User: One isoleucine stands out at this site on the transcription elongation factor GreA from the Parcubacteria group: a leucine of the 70-residue minibinder both rests against it and forms a backbone hydrogen bond with it.

The target sequence is MKKQITKETLAKLKEELEYLKKTKRKEMAERLKEAISFGDLKENAAYHEAKDSQGFLEGRIIELEHMISNSIITDLKSSDKVIIGSKIVVTSDDGKDEFTIVSPIESNPLEGKISEDSPIGKSFIGKRKGDICETVTPSGEKLKYKIEEID

The starting binder is NSRRRLLLFILSVPDRDVREAAESFLEQAIESGINAEIAFKINYDKLKDPEQKKLFKEFFDFYMEILKAQ

In silico complex, binder last:
């Protein structure tokens, strides 16, 4: 099933893919080539580290290509439910917070941009103004929020 | 205040292993009084994926910023 993303998000995915293919892939190839050039001394660790890094890089490239090819561009609009692109204001016992629900690639917790697939993002998706949202930390601590506004 | 901001960061992370590492770090550094850099290294070394390590490092840097702002 195709996933809806914004035009801006698609552009960012393509930009990252080009960087990984044109720049990072070459850097990784040179690291691997250098690691192989060492004799049988300490080079096994460097080879394995470079190989692991190459695997993660190639995996990320495949993931990005898949995301781009399976995306449908949409203009997200205001809704009475929290969806990707929504800006929300929530309250809790300790105060007020503002979040923007974004795709995983745009996630930046420090700027209040939370991924729809994070625990807190999942608790907001589909909720309406006035709804109570609850999340639980790995240790079992519960945090509750009330949605005050959805833009 | 400060604890809430750290928990919000944790709950904003999709990766379960990173969330567990961050909360374990908080218990060690805050509840158990372990030196923060030691607690960081303990949990950092348990993560295998470079992207997991990067995100956990961002959490640690955020923790240190909050600590300095007190």
């Amino acid at each position: 099933m195709k996933k809806q993303i914004t035009k801006e998000t698609l552009a960012k995915l393509k930009e990252e893919l080009e960087y990984l293919k044109k720049t990072k892939r070459k850097e990784m190839a040179e690291r691997l080539k250098e690691a192989i050039s060492f004799g049988d001394l300490k080079e096994n660790a460097a080879y394995h580290e470079a190989k692991d890094s190459q695997g993660f890089l190639e995996g990320r490239i495949i993931e990005l290509e898949h995301m781009i090819s399976n995306s449908i561009i949409t203009d997200l609009k205001s809704s009475d439910k929290v969806i990707i692109g929504s800006k929300i204001v929530v309250t809790s016992d300790d105060g007020k917070d503002e979040f923007t629900i974004v795709s995983p690639i745009e996630s930046n917790p420090l700027e209040g941009k939370i991924s729809e697939d994070s625990p807190i993002g999942k608790s907001f998706i589909g909720k309406r103004k006035g709804d109570i949202c609850e999340t639980v930390t790995p240790s079992g601590e519960k945090l509750k929020y009330k949605i005050e506004e959805i833009d | 205040n400060s604890r809430r901001r750290l928990l919000l960061f944790i709950l904003s992370v999709p990766d379960r292993d990173v969330r567990e590492a961050a909360e374990s770090f908080l218990e060690q550094a805050i509840e158990s009084g372990i030196n923060a850099e030691i607690a960081f290294k303990i949990n950092y070394d348990k993560l295998k994926d470079p992207e997991q390590k990067k995100l956990f490092k961002e959490f640690f840097d955020f923790y240190m910023e909050i600590l300095k702002a007190q």

How does the binder sit there?

Model: All structures and binding effects here are computed estimates that experiments would have to confirm. The pair you describe is target I120 and binder L11. The binder's first helix lies along nonpolar target residues, including F99, P109 and L143, while its second meets P119, P138 and S139. Each mutant is built on the running best and compared with it.

User: Binder L8, in the first helix, touches target F99 and Y145, and R19, in the second, touches target P119. How does L8→P with R19→N stack up against the starting design?

Model: Far behind it in predicted binding, with no reliable placement on the target. Proline probably disrupts the helix, and asparagine lacks arginine's reach, but their effects cannot be separated.

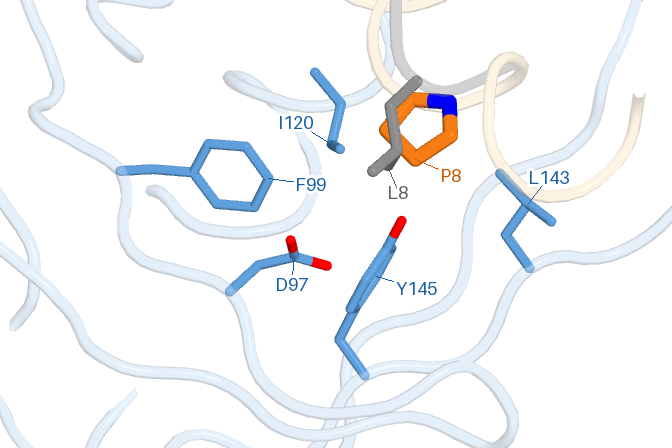
L8→P near target F99 and Y145, with the old side chain gray, the new one orange and target residues blue. Each close-up shows one of several predicted models, with close polar atoms joined by dashes; the text counts only contacts that most of the models share.

User: Binder P14, in the loop after the first helix, touches target D117 and S118. Does P14→I strengthen or weaken the complex?

Model: It is predicted to strengthen it, and this mutant becomes the running best. Isoleucine keeps those neighbors and also reaches target P104 and S115, probably covering surface that the compact proline leaves open.

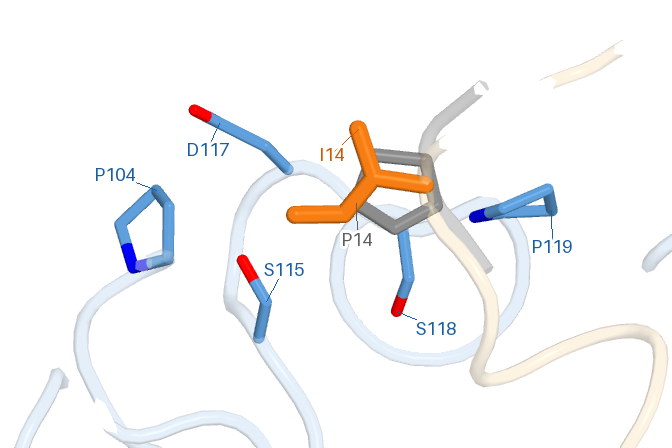
P14→I with target P104, S115, D117 and S118.

User: Binder E23, in the second helix, hydrogen-bonds to target T137 and S139 and touches P138, but lies near the like-charged E141. Will E23→R let the binder engage more strongly?

Model: No, about as strongly in the prediction, so the running best stays. Arginine keeps only the contact with target P138. Relief from charge repulsion may offset the lost hydrogen bonds.

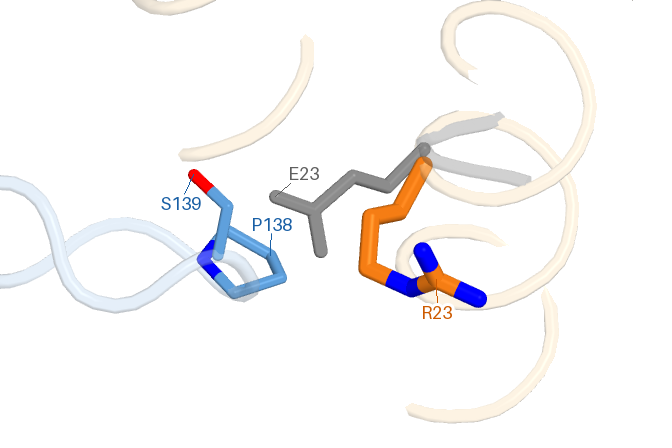
E23→R with target P138 and S139.

User: Binder R19 rests against target P119. Rate R19→V on its own.

Model: Most likely very harmful: the prediction finds no dependable bound arrangement. Valine is probably too short to lie along the target's proline, and it suits helices less well.

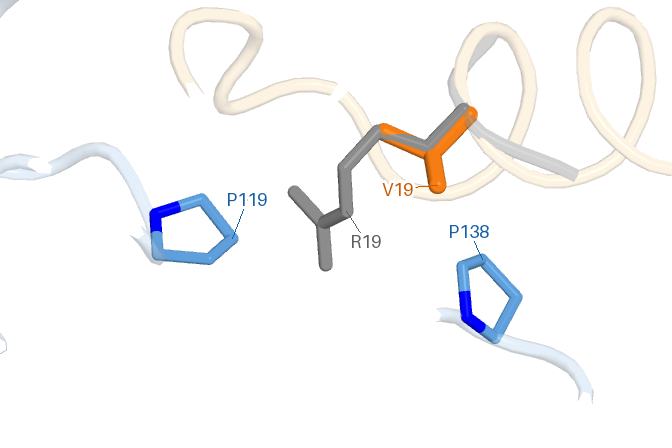
R19→V with target P119 and P138.

User: Binder L7, in the first helix, touches target L143. I suspect L7→Y would impair recognition. True?

Model: True, recognition is predicted to suffer. Tyrosine meets target T137 instead, and binder R3 loses its salt bridge to target E141. The larger ring may nudge the helix out of position.

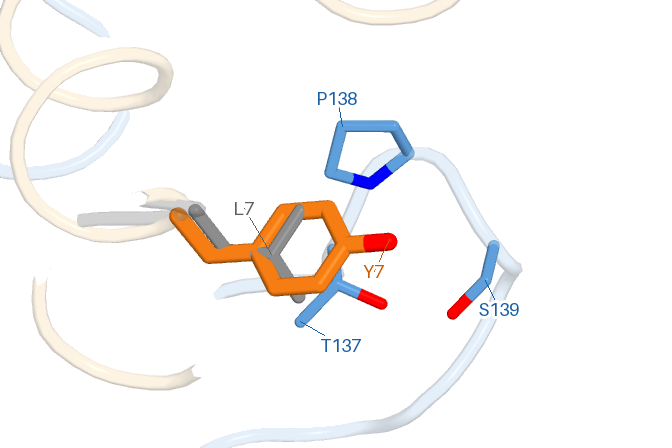
L7→Y with target T137, P138 and S139.

User: Back to binder E23, which bonds to target T137 and S139. How does E23→D stack up against the running best?

Model: Ahead of it in predicted binding, so it is carried forward. Aspartate gives up target T137 but still touches P138 and bonds to both the side chain and backbone of S139. The shorter acid seems to keep these bonds while avoiding close approach to target E141.

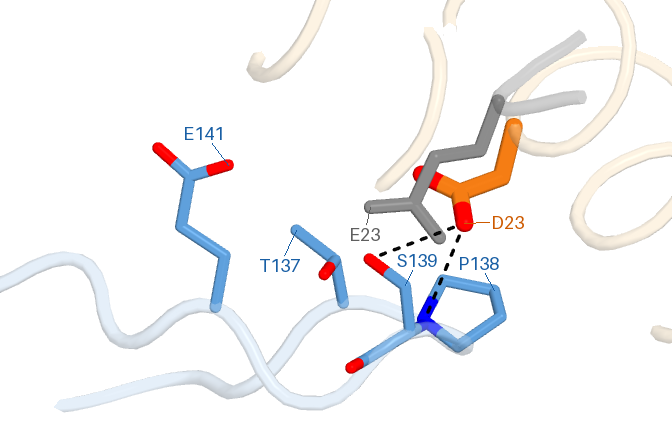
E23→D with target T137, P138, S139 and E141.

User: Binder E27 and I30, further along the second helix, have no lasting target contacts. Does E27→R with I30→A strengthen or weaken the complex?

Model: The modelled complex is stronger, and both replacements join the running best. R27 just grazes target S139, A30 stays clear, and binder N1 gains a hydrogen bond to target D94. Positive charge may suit this acidic neighborhood, but neither replacement can be credited alone.

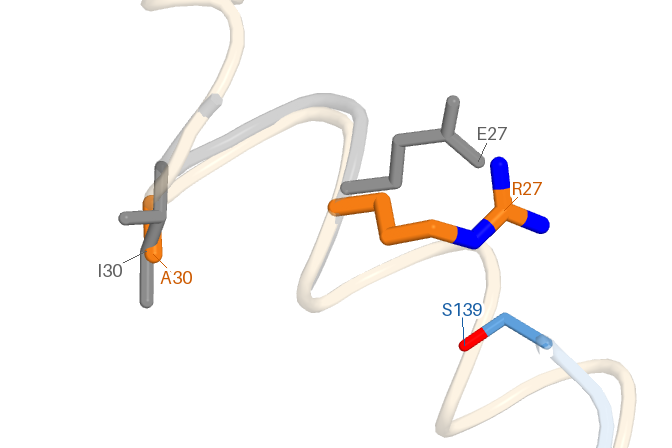
E27→R and I30→A with target S139.

User: Binder R3 forms a salt bridge with target E141, and D23 bonds to target S139. Will R3→A with D23→E give stronger engagement?

Model: No, much weaker engagement is predicted. Glutamate regains the bond to target T137, but alanine cannot form the salt bridge. Glutamate has already proved less favorable than aspartate in these predictions, and losing the charge pair plausibly adds to the cost.

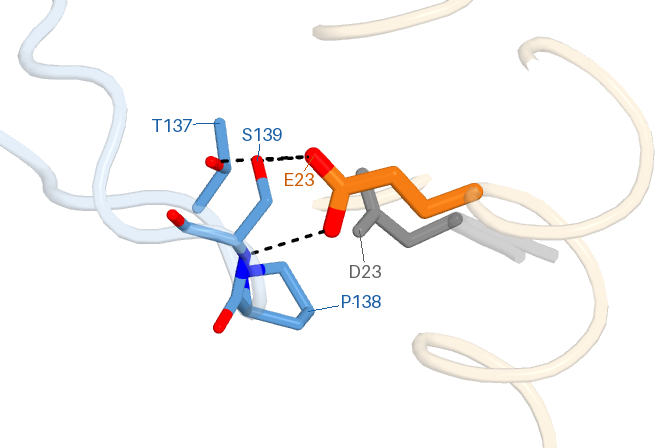
D23→E with target T137, P138 and S139.

User: Binder F9, in the first helix, lies against target P109 and L110, while V13, in the following loop, brushes target S118 and P119. Rate F9→Y with V13→E.

Model: Very harmful, most likely, as the model no longer settles on a bound position. A hydroxyl beside a nonpolar patch and an acid near target D117 could each be costly.

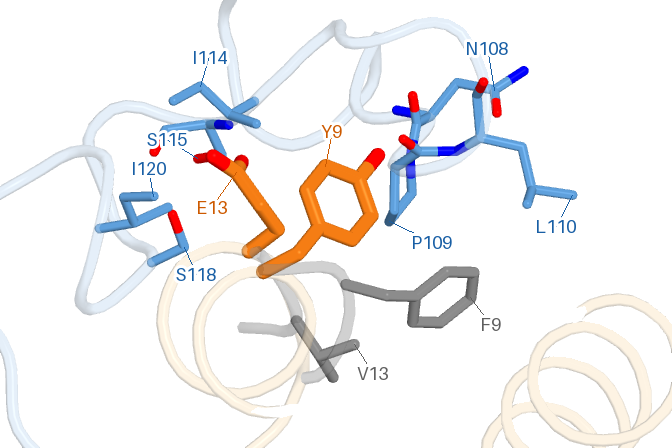
F9→Y and V13→E with target P109, L110, S118 and I120.

User: Binder S12 touches target P109, and I14 covers target P104, S115, D117 and S118. Would S12→I with I14→S impair recognition?

Model: Yes, the prediction is poorer. I12 adds target I114 and I120, but S14 has only a hydrogen bond to target D117, and binder L11 loses its packing against I120. Lost nonpolar coverage may outweigh the gains, though the pair leaves the cause uncertain.

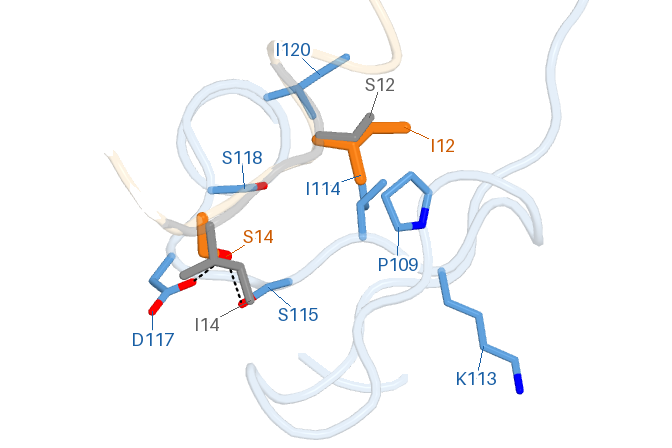
S12→I and I14→S with target P109, I114, D117 and I120.

User: Binder F9 covers target P109 and L110. How does F9→S stack up against the running best?

Model: Far behind in the prediction, without a trustworthy docked position. A small polar side chain presumably leaves that greasy patch uncovered.

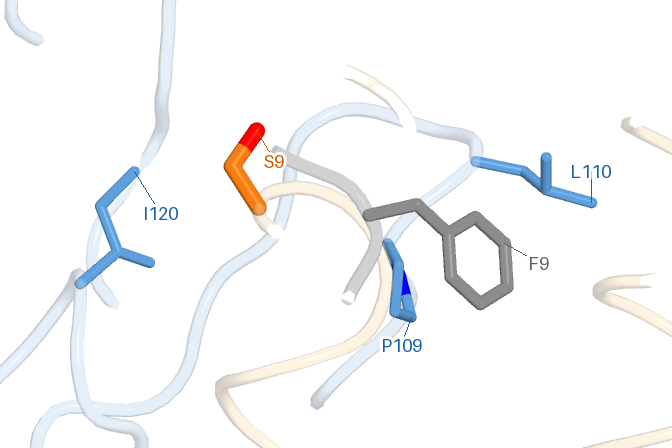
F9→S with target P109, L110 and I120.

User: Returning to binder R19, against target P119: does R19→L strengthen or weaken the complex?

Model: It is expected to weaken it greatly, and no convincing complex emerges. Leucine is nonpolar and favors helices, so those qualities seem insufficient. Arginine's length or charge probably matters.

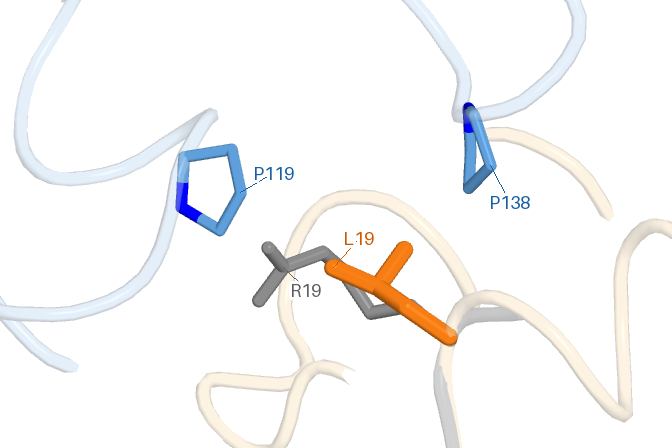
R19→L with target P119 and P138.

User: Binder F62, in the fourth helix, touches target L110. Will F62→I let the binder engage more strongly?

Model: No, far less strongly by the prediction. Isoleucine still touches target L110, and although binder N1 loses its bond to target D94, the contacts hardly explain such a drop. The ring may help support the binder's own fold.

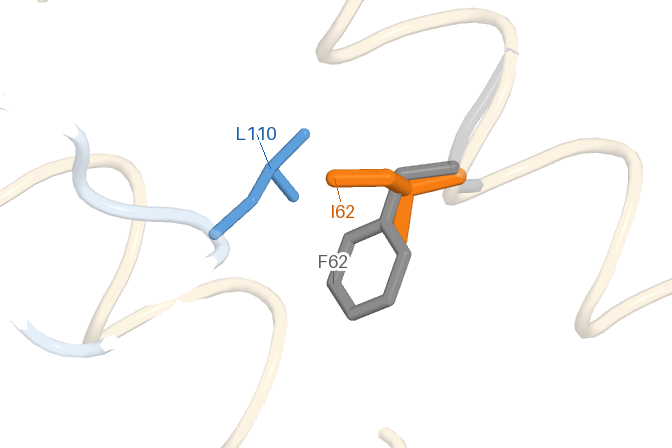
F62→I with target L110.

User: Binder S2 and N35 are loop residues with no persistent target contact. Rate S2→A with N35→D.

Model: Neutral, most likely, for predicted binding, so neither is kept. Both new residues also stay off the target, which probably explains the tolerance.

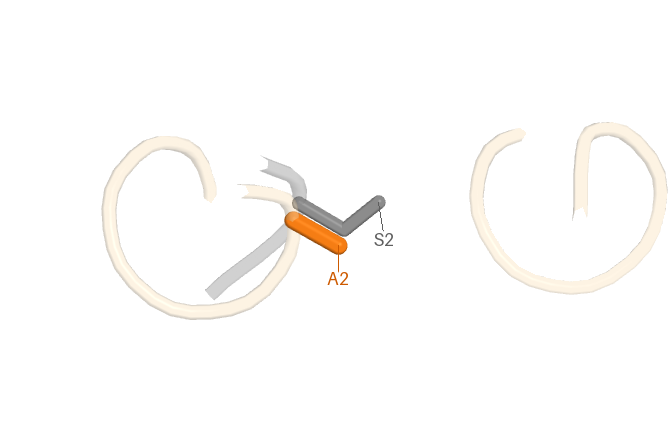
S2→A, with no target residue close enough to draw.

User: Take binder F9 again, on target P109 and L110. My claim is that F9→L would impair recognition. True?

Model: True, according to the prediction, though less severely than serine. Leucine keeps both contacts, so nonpolar character appears to do part of the job, while the broad ring probably fits better.

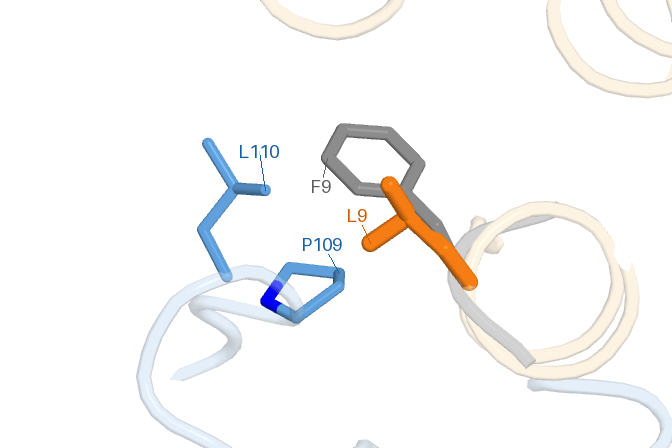
F9→L with target P109 and L110.

User: Binder R19 touches target P119, and R27 grazes target S139. How does R19→F with R27→K compare with the running best?

Model: It falls far behind in predicted binding and has no reliable placement. Lysine preserves the charge at 27, so the other results at 19 make phenylalanine the likelier cause, though it is not isolated.

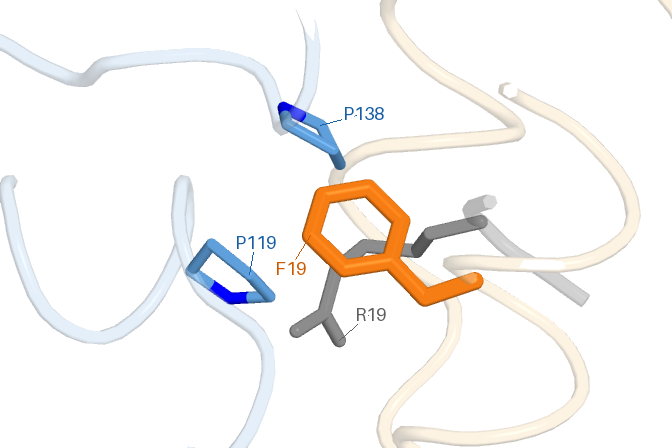
R19→F with target P119 and P138.

User: Binder N1 touches and hydrogen-bonds to target D94, and L8 now contacts target F99 and L143. Does N1→S with L8→V strengthen or weaken the complex?

Model: It strengthens the computed complex, giving a new running best. S1 keeps the hydrogen bond, and V8 meets target F99, I120 and Y145. Binder R4 gains a bond to target S92 and contact with L143 and Y145. Smaller side chains may let the helix settle more snugly, though the credit cannot be divided.

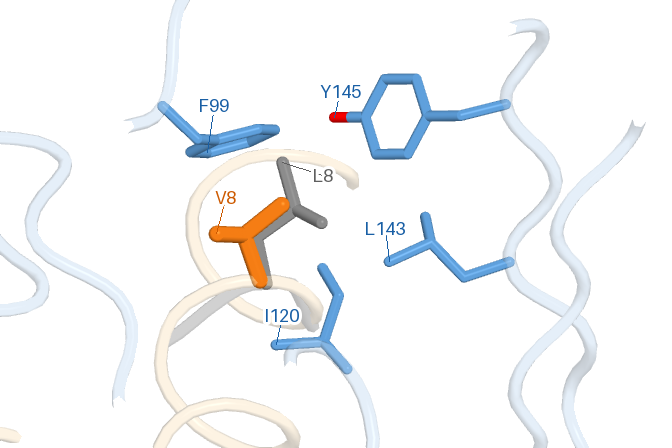
L8→V with target F99, I120, L143 and Y145.

User: Binder S12, at the end of the first helix, touches target P109. Will S12→Y give stronger engagement?

Model: No, the predicted engagement is much weaker. Tyrosine keeps target P109 and adds S107, so lost contacts do not explain it. The ring may be too bulky for this spot.

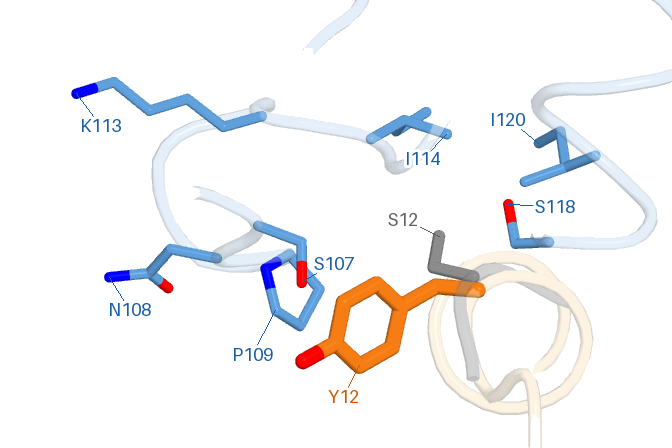
S12→Y with target S107, P109 and I114.

User: Binder R3 touches target E141 and forms a salt bridge with it, while I10 brushes target P138. Rate R3→I with I10→D.

Model: Most likely very harmful, since no credible bound arrangement is predicted. The pair removes a favorable charge partner and puts an acid into a largely nonpolar stretch of helix, and either could be responsible.

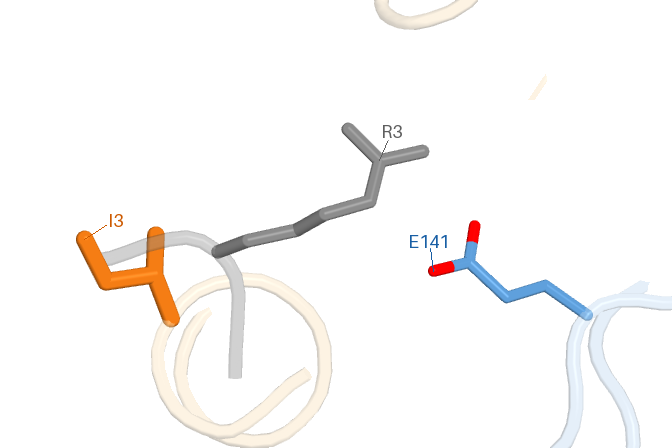
R3→I with target E141.

User: Which design comes out best overall?

Model: The one carrying N1→S, L8→V, P14→I, E23→D, E27→R and I30→A. Its predicted binding is far better than the starting design's, and its interface is modelled with confidence.

Its sequence is SSRRRLLVFILSVIDRDVREAADSFLRQAAESGINAEIAFKINYDKLKDPEQKKLFKEFFDFYMEILKAQ

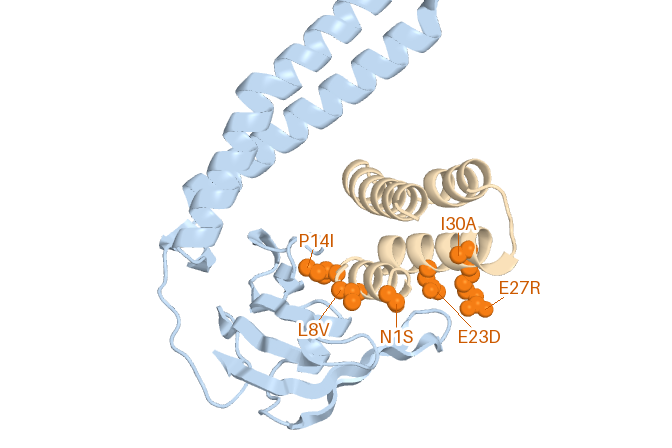
The whole final complex, with the target pale blue, the binder pale orange and side chains that differ from the start as orange spheres.

User: What does this target want from a binder?

Model: The predictions favor a nonpolar first helix with side chains of the right size. Binder L7 sits on target L143, V8 on F99, I120 and Y145, and L11, never replaced, keeps its backbone bond to I120. Phenylalanine is preferred at binder positions 9 and 62, over the target's P109 and L110 patch. Serine suits position 12, and isoleucine at 14 extends coverage to target P104 and S115.

Around that core, they favor arginine at binder position 19, against target P119 and P138, and a short acid at 23 bonding to target S139. Binder R3 pairs with target E141, R4 with D94, and R27 bonds to S139, although none of these arginines is tested alone.

The predictions argue against tyrosine at binder positions 7 and 12, smaller residues at 9 and 62, and trading R19 for a nonpolar side chain. On the weaker evidence of paired replacements, they also discourage losing R3, putting proline in the first helix, or placing acids at 10 and 13.